# An antibody Fv at the surface of signal peptidase I

The surface this antibody covers is a patchwork: a short helix carrying an arginine, a serine-rich loop, a second loop with histidine and lysine, and a partly hydrophobic stretch of strands. It belongs to signal peptidase I from [Leptolyngbya] sp. PCC 7376, possibly as one domain of the full protein.

Target sequence: MVQISGDSMYPTYRDGTRVLVNLDAYLQKTPESKDVVLALHPFKIGVYIIKRVSHVTDDGRYFVVGDNSFSSSDSRGFGPLRLEKILGRVIETRSHE

Starting Fv: VH: EVQLVESGGGLIQPGGSLRLSCVVSGFTISDNYMSWIRQAPGKGLEWVSVIGDGDHTYYADSVKGRFTISRDSSQNTLYLQMNSLRAEDTAVYYCARFGGAFDAWGQGTLVTVSS VL: DIQMTQSPSPLSASVGDRVTITCQASQDIHPFLNWYQQKPGKAPKLLIHDASNLQAGVPSRFSGSGSGTDFTFTISSLQPEDIATYYCQQGYGPPWTFGGGTKVEIK

In silico complex, binder last:
Amino acid sequence: MVQISGDSMYPTYRDGTRVLVNLDAYLQKTPESKDVVLALHPFKIGVYIIKRVSHVTDDGRYFVVGDNSFSSSDSRGFGPLRLEKILGRVIETRSHE
Amino acid sequence: EVQLVESGGGLIQPGGSLRLSCVVSGFTISDNYMSWIRQAPGKGLEWVSVIGDGDHTYYADSVKGRFTISRDSSQNTLYLQMNSLRAEDTAVYYCARFGGAFDAWGQGTLVTVSS
Amino acid sequence: DIQMTQSPSPLSASVGDRVTITCQASQDIHPFLNWYQQKPGKAPKLLIHDASNLQAGVPSRFSGSGSGTDFTFTISSLQPEDIATYYCQQGYGPPWTFGGGTKVEIK
């Protein structure tokens, strides 16, 4: 169980929303477009992020974006992620509502 | 209310130095990608530099090695140190926030590089 | 660097006309293309992000479409207050690049 912090996945996931993450999702398959993933931030050591996979780049990395159309720190700034940075797939949403 | 206010522009001779400031309110500068974008008189927009996650910085080739972007989180202020200025650096310099697009801009500050 | 080619420039139209501006990227930028309006003496204002998403408070006569390399910005019925220069910008990654701009005038 992981709790969302911040607004980058709004309105899909609101600040404080708890989600289930399958940490085994990518042991035998790779992330796909539209998957919501738990990942390590590439530049902030020990920081976890939750973003949506937009596409796989030509060099096999994962371009991730937040769902919030007004604010997201994601691959548009820090570049696409290597597979080793992707920890699991978000598999269930638990809204406060 | 989101506000970005640039200052520090002025007239400077070629080879000179100038430091621009952008004081930000309504959001935390260290949580955002912050950028400088310039516009020469009568010309289009040109991205200059950005500081983002973990204070990683990127520069346009035209300014690399001459300009340094930085920020002071305690003062919520973005800076652009401009060294070895050239006539082609003459422009209005905007401070802007990037979050997928440049959704917040300051009013700009004019830098004129002329003999 | 990703080059952005914008046309036409300039553009003259009458009030009520449908105005179309195109932007072409030198490589695939997926939907990550933004549109800005700039009035004389003012900072640019974001109108549309990620090809087709209108910013809050932007009139519905403004729209955008496209993905990949070819993008279109449309004003369905030009109003006098729409006199401005319009810029496209690839938001795919730094170095961020802008189109050359399209100055829209009322004839």

All the structures and shifts in binding described here come from computation, with nothing measured. Each trial is made on the best design so far and compared with it. Binder residues are labelled VH or VL and numbered sequentially along each chain, rather than by an antibody scheme. Unlabelled residues belong to the target.

## The helix from Ser75 to Phe78

Trial 1 makes VL P94R/W96Y, and predicted affinity goes up. The original proline and tryptophan in CDR-L3 only graze Arg76 and Gly77. Now VL Arg94 hydrogen bonds to the backbone of Gly77, and VL Tyr96 to that of Arg76. Both new side chains offer donors that can reach exposed backbone, a plausible source of the gain, though their shares cannot be separated. Both are carried forward.

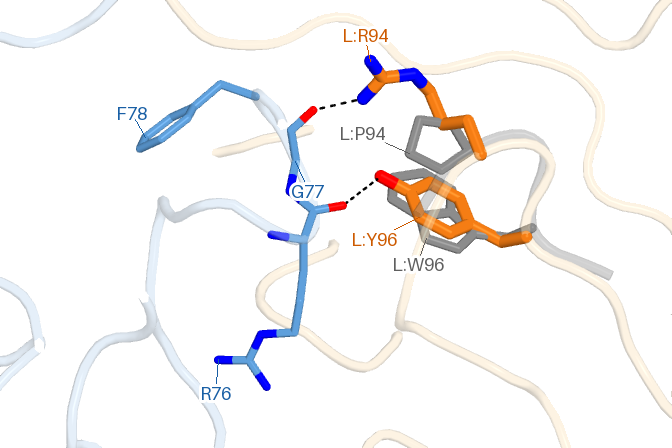
VL P94R/W96Y beside Arg76, Gly77 and Phe78, with old side chains in gray, new ones in orange and target residues in blue. The close-ups each come from a single predicted structure, whose polar contacts are dashed; the discussion ignores those that don't recur across predictions.

In trial 2, VH Y33W seems favorable to predicted binding. The CDR-H1 tyrosine lies against Ser73 and Gly77 and hydrogen bonds to the Phe78 backbone. Tryptophan trades that bond for one to Ser73 and extends its packing to Phe78. The broader ring probably covers this junction of loop and helix more fully, and it stays in the design.

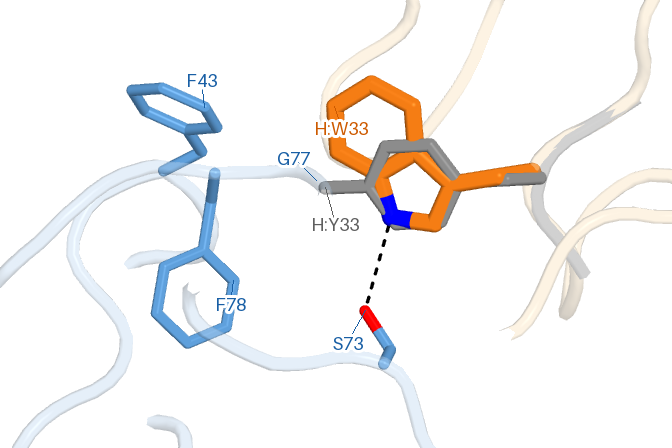
VH Y33W with Phe43, Ser73, Gly77 and Phe78.

Think of trial 3, VH G100E/VL G91V, as a downgrade to modelled binding. Both glycines sit at the edge of contact with Arg76. VH Glu100 leans on Phe70 and Arg76 and hydrogen bonds to the Phe70 backbone, but forms no salt bridge, while VL Val91 adds little. The contacts do not explain the loss. Perhaps one of these loops needs the compactness or flexibility of glycine.

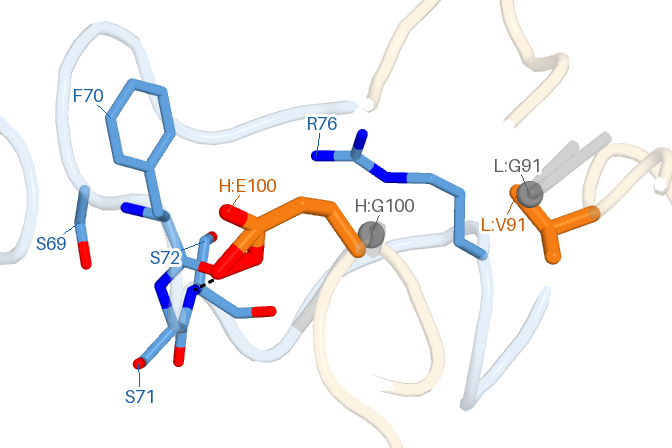
VH G100E/VL G91V near Ser69, Phe70 and Arg76.

## The His41 loop and the flanks of Arg76

Trial 4 tries VH D53Y, and the predicted effect is reduced binding. VH Asp53, in CDR-H2, hydrogen bonds to His41 and Ser73, forms a salt bridge with Lys44 and nestles against His41, Phe43 and Lys44. Tyrosine keeps only the packing against Lys44. A bulky neutral ring seems a poor substitute for a carboxylate among these polar partners.

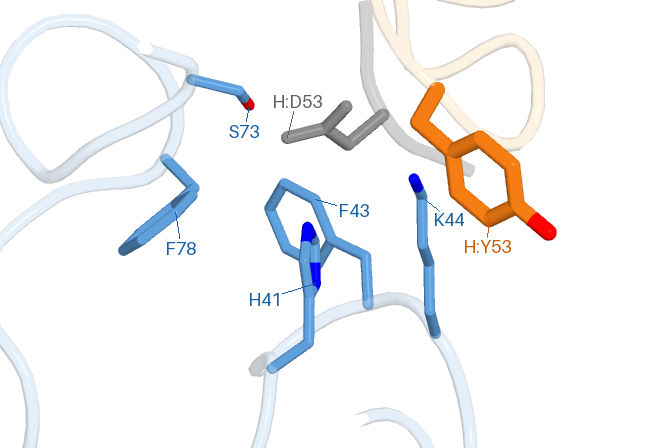
VH D53Y with His41, Phe43, Lys44 and Ser73.

With VH D53E/VL D50G in trial 5, computed binding drops. VH Glu53 preserves the aspartate's hydrogen bonds and salt bridge, though it loses touch with Phe43. In CDR-L2, VL Asp50 supplies a salt bridge to Arg76 and a hydrogen bond to Ser69, and glycine supplies neither. That missing acid is the likelier cause, but the longer VH side chain may also carry a cost.

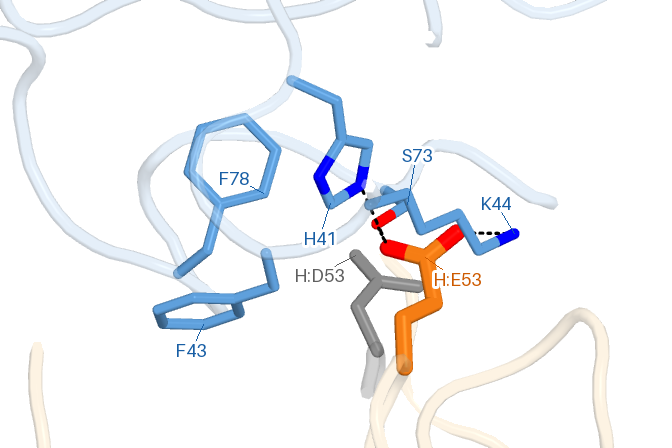
VH D53E among His41, Phe43, Lys44 and Ser73.

In trial 6, expected binding of the VL F32Y variant resembles that of the best design so far. The CDR-L1 phenylalanine rests on Phe63, Val65 and Arg76. Tyrosine does the same and also reaches Ser54, making a hydrogen bond. That bond may only repay the cost of taking the hydroxyl out of water. VL Phe32 remains.

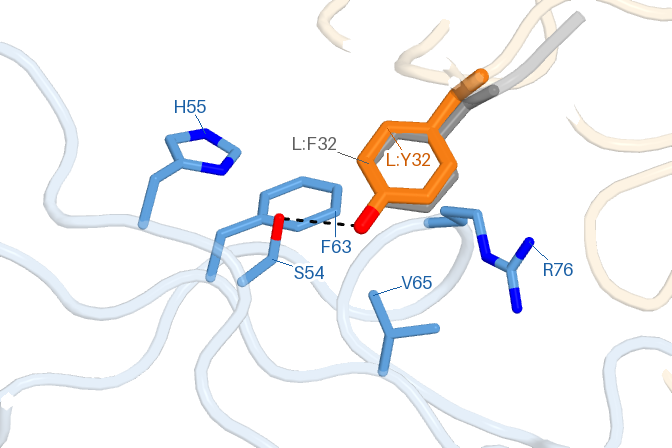
VL F32Y against Ser54, Phe63, Val65 and Arg76.

Trial 7 combines VH D53T/G99R, and predicted affinity goes down. VH Thr53 touches Lys44 but loses the aspartate's hydrogen bonds and salt bridge. VH Arg99 replaces a glycine that skims the Ser69 loop; it meets Phe70 and hydrogen bonds to its backbone, and VL Gln55 also contacts Phe70. These additions may be too little to offset the lost polar network, or the arginine may itself be unwelcome.

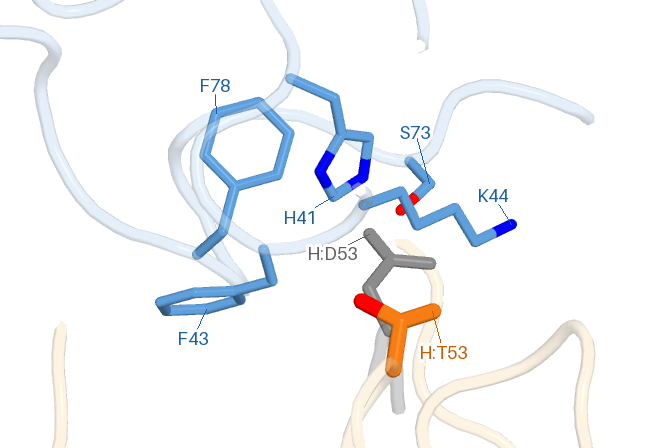
VH D53T with His41, Lys44 and Ser73.

In trial 8, VL D50N/Y92D appears unfavorable to modelled binding. VL Asn50 still hydrogen bonds to Arg76, but the charge pairing and the bond to Ser69 are gone. VL Tyr92 lies against His55 and Phe63 and hydrogen bonds to His55, whereas the short aspartate hardly reaches either. Each change removes something useful, so either could be responsible.

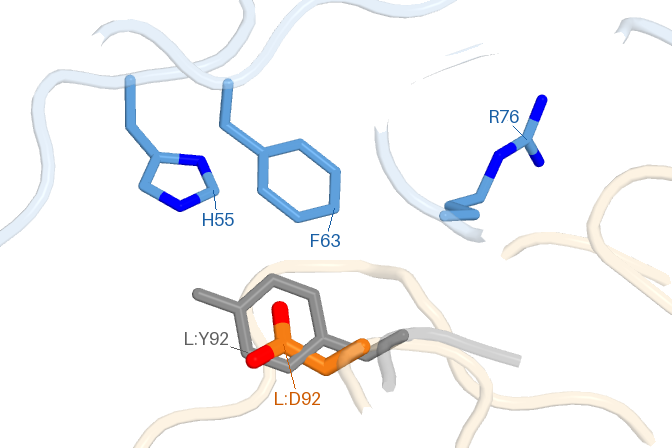
VL Y92D near His55, Phe63 and Arg76.

Trial 9, VH D53F/VL R94S, amounts to a large downgrade in predicted binding. VH Phe53 sits against His41 and Lys44, but its ring cannot make the aspartate's polar bonds. VL Ser94 falls out of regular contact, giving up the arginine's bond to the Gly77 backbone. Losing anchors on both chains at once may account for the size of the fall.

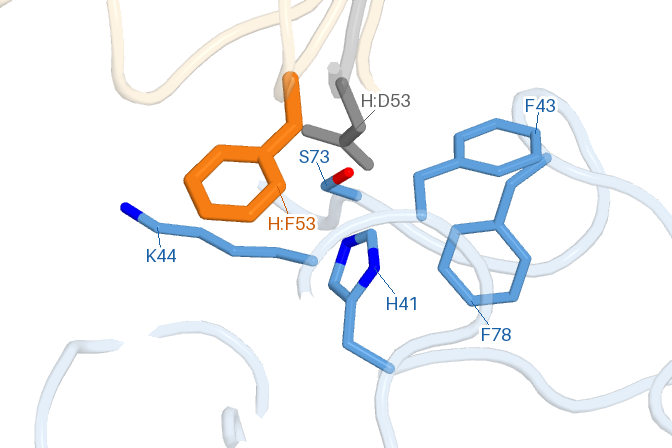
VH D53F with His41, Phe43, Lys44 and Ser73.

## The rim at Val47 and Phe70

Trial 10 introduces VH G54F/D103Y, and the computed effect is improved binding. Where glycine only brushes Phe43 and Lys44, VH Phe54 lies against His41, Lys44 and Val47. VH Tyr103 keeps the aspartate's contact with Phe70 and adds Ser69. Meanwhile VH Asp53 loses its packing against Phe43 and Lys44, along with its salt bridge. The added aromatic coverage apparently outweighs this, although neither ring can be credited alone. Both are carried forward.

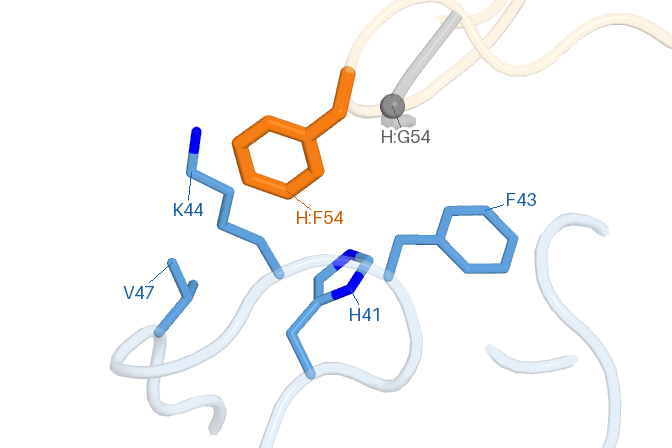
VH G54F beside His41, Phe43, Lys44 and Val47.

## Around Arg76, from the helix to the strands

Given VH F98T/G100Q in trial 11, expected binding drops. VH Phe98 in CDR-H3 lies against Arg76, the sort of pairing in which an aromatic face can stabilize a positive charge. Threonine makes no lasting contact. VH Gln100 goes beyond glycine's light touch, pressing on Arg76 and hydrogen bonding to the Ser69 backbone. The missing ring, the replaced glycine or both could explain the decline.

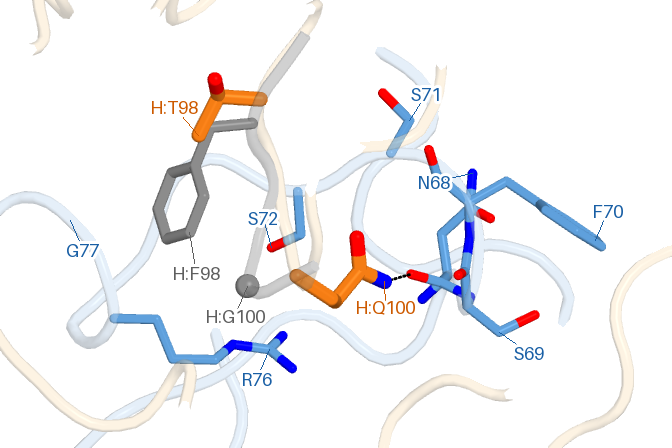
VH F98T/G100Q near Ser69, Phe70, Arg76 and Gly77.

In trial 12, the VH W33A/D53Y variant trails the best design so far by a wide margin in predicted binding. It cannot be placed reliably on the target, so its contacts are unknown. Alanine removes the ring that spans Phe43, Ser73, Gly77 and Phe78, and tyrosine replaces the acid bonded to His41 and Ser73. VH D53Y alone costs less in trial 4, which suggests the tryptophan matters, though the background differs.

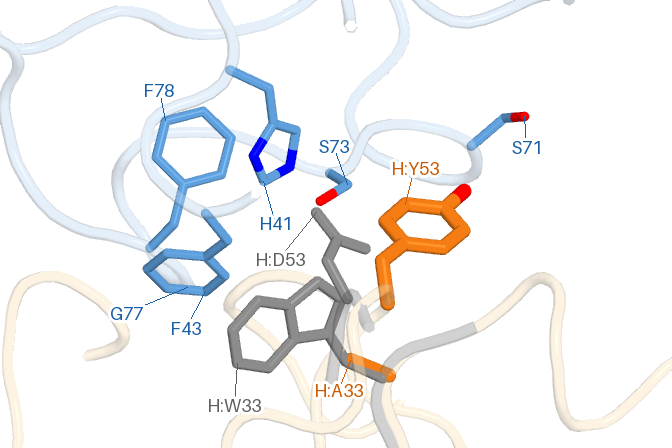
VH W33A/D53Y laid onto the earlier design's pose, with His41, Phe43, Ser73, Gly77 and Phe78.

Trial 13 makes VL F32Q/G91Q, and predicted affinity goes down sharply. VL Gln32 retains Phe63 but loses the ring's contacts with Val65 and Arg76. VL Gln91 moves in against Arg76, and VH Phe98 picks up Gly77. Nearby, VL His30 and VL Tyr92 both lose their hydrogen bonds to His55. Removing a ring while filling a glycine's space probably shifts how VL sits on the strands.

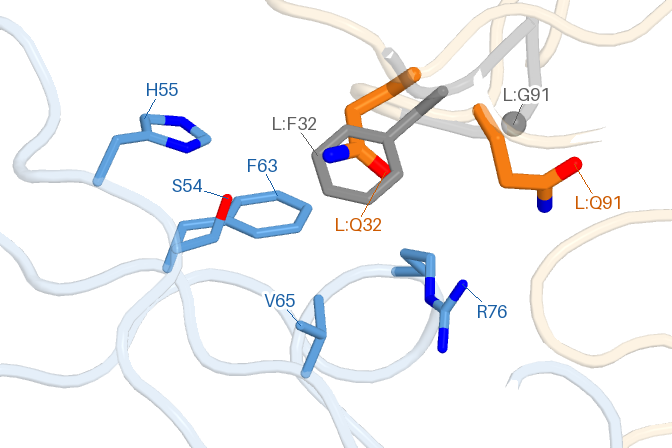
VL F32Q/G91Q with His55, Phe63, Val65 and Arg76.

In trial 14, VH Y103D/VL Y92R looks strongly unfavorable to computed binding. No dependable model of the complex emerges. The changes remove one tyrosine from Ser69 and Phe70 and another from His55 and Phe63. Because earlier designs do settle on the target with VH Asp103, suspicion falls more on VL Arg92, a flexible cation in place of a flat ring. It is not tested alone, however.

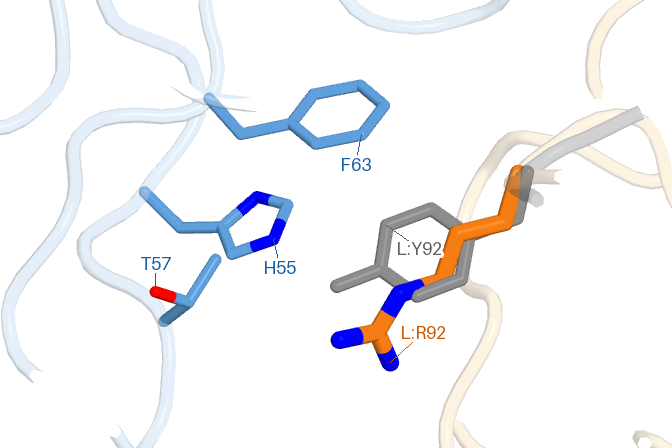
VL Y92R laid onto the earlier design's pose, near His55, Thr57 and Phe63.

## The polar sites at Ser69 and Ser73

Think of trial 15, VL D50E, as a neutral change for predicted binding. Glutamate reproduces the salt bridge to Arg76 and the hydrogen bond to Ser69, while VH Asp53 regains contact with Phe43. The site seems to accept an acid of either length. VL Asp50 stays.

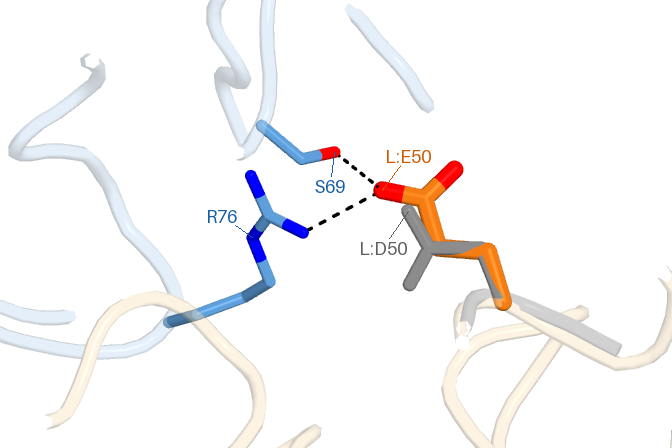
VL D50E with Ser69 and Arg76.

Trial 16 pairs VH D53N/VL D50S, and modelled binding is reduced. VH Asn53 loses the bonds to His41 and Ser73, remaining only loosely near Ser73. VL Ser50 gives up the bond to Ser69 and the salt bridge, scarcely reaching Arg76. VL Phe32 gains contact with Ser54, which seems small compensation for removing both acids.

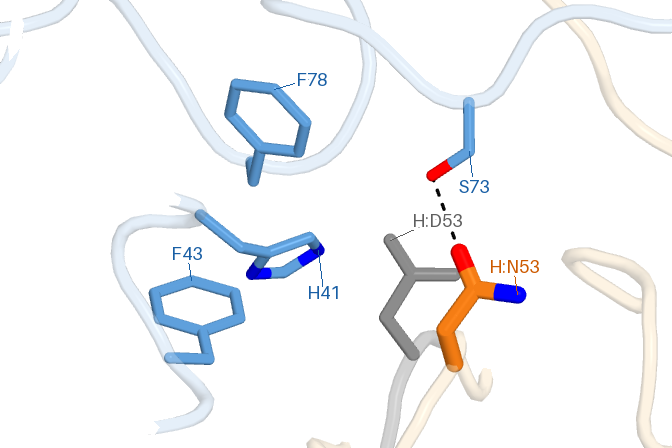
VH D53N near His41, Phe43, Ser73 and Phe78.

With VH D53N alone in trial 17, expected binding drops. Asparagine hydrogen bonds to Ser73 here but loses His41. It is almost the same shape as aspartate, and the Lys44 salt bridge is already absent in this background, so the likely lesson is that the carboxylate is valuable for engaging His41 and Ser73 together. This change could account for much of the loss in trial 16.

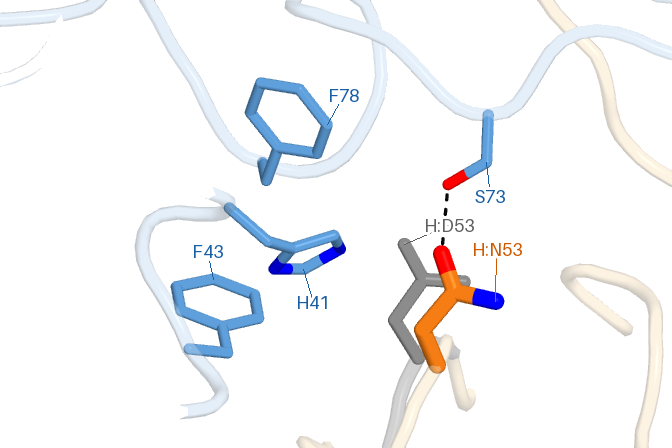
VH D53N with His41, Ser73 and the neighboring Phe43 and Phe78.

In trial 18, predicted binding of the VH G99L/G100Y variant falls far behind the best design so far. Both glycines touch the target only lightly. VH Leu99 now meets Phe70 and Ser71, while VH Tyr100 lies against Asp74, Arg76 and Gly77 and hydrogen bonds to the backbones of Ser72 and Asp74. VH Tyr58 gains Phe43, and VL His49 gains Phe70. But VH Trp33 loses Phe43 and Phe78, and VH Phe98 loses Arg76. The extra bulk seems to push established rings off their partners.

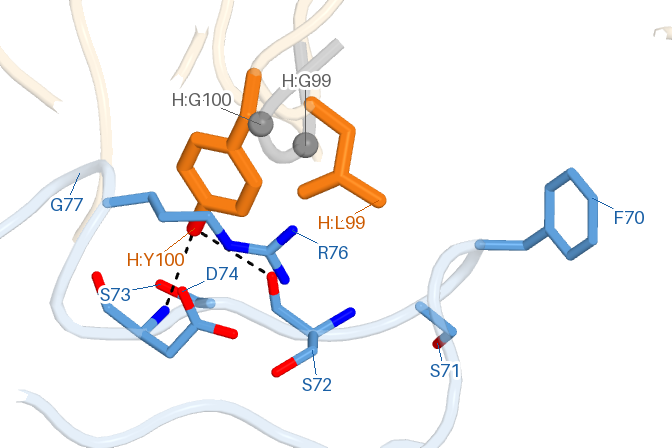
VH G99L/G100Y among Phe70, Ser71, Ser72, Asp74, Arg76 and Gly77.

## What this surface wants

The best design overall comes from trial 10 and carries VH Y33W/G54F/D103Y and VL P94R/W96Y. Its predicted binding is far better than that of the starting Fv, and its interface is modelled with confidence.

Final Fv: VH: EVQLVESGGGLIQPGGSLRLSCVVSGFTISDNWMSWIRQAPGKGLEWVSVIGDFDHTYYADSVKGRFTISRDSSQNTLYLQMNSLRAEDTAVYYCARFGGAFYAWGQGTLVTVSS VL: DIQMTQSPSPLSASVGDRVTITCQASQDIHPFLNWYQQKPGKAPKLLIHDASNLQAGVPSRFSGSGSGTDFTFTISSLQPEDIATYYCQQGYGRPYTFGGGTKVEIK

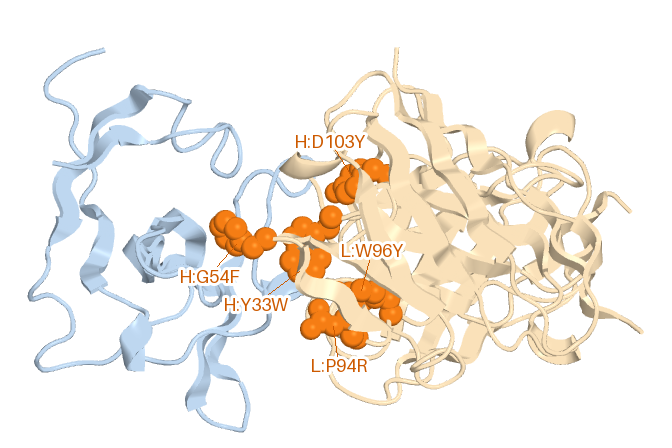
The whole final complex, with the target in pale blue, the binder in pale orange and side chains that differ from the start as orange spheres.

The predictions favor a binder that surrounds Arg76. VL 50 supplies an acid, either aspartate or glutamate, while VH Phe98 and VL 32 supply rings. The latter can be phenylalanine or tyrosine and also covers Phe63 and Val65. VL Arg94 and VL Tyr96, favored as a pair, hydrogen bond to the helix backbone.

Elsewhere, the models prefer tryptophan at VH 33 across Ser73, Gly77 and Phe78, and aspartate at VH 53 to link His41 and Ser73. They also favor keeping VL Tyr92 on His55 and Phe63, and adding the pair of VH Phe54 and VH Tyr103 to cover Val47 and Phe70 at the rim.

They argue against neutral replacements for the acids and against trading the rings for small or charged side chains. Every variant that fills the glycines at VH 99, VH 100 or VL 91 also fares worse, though none tests such a change alone. On this surface, a new contact is often predicted to be worth less than the fit it disturbs.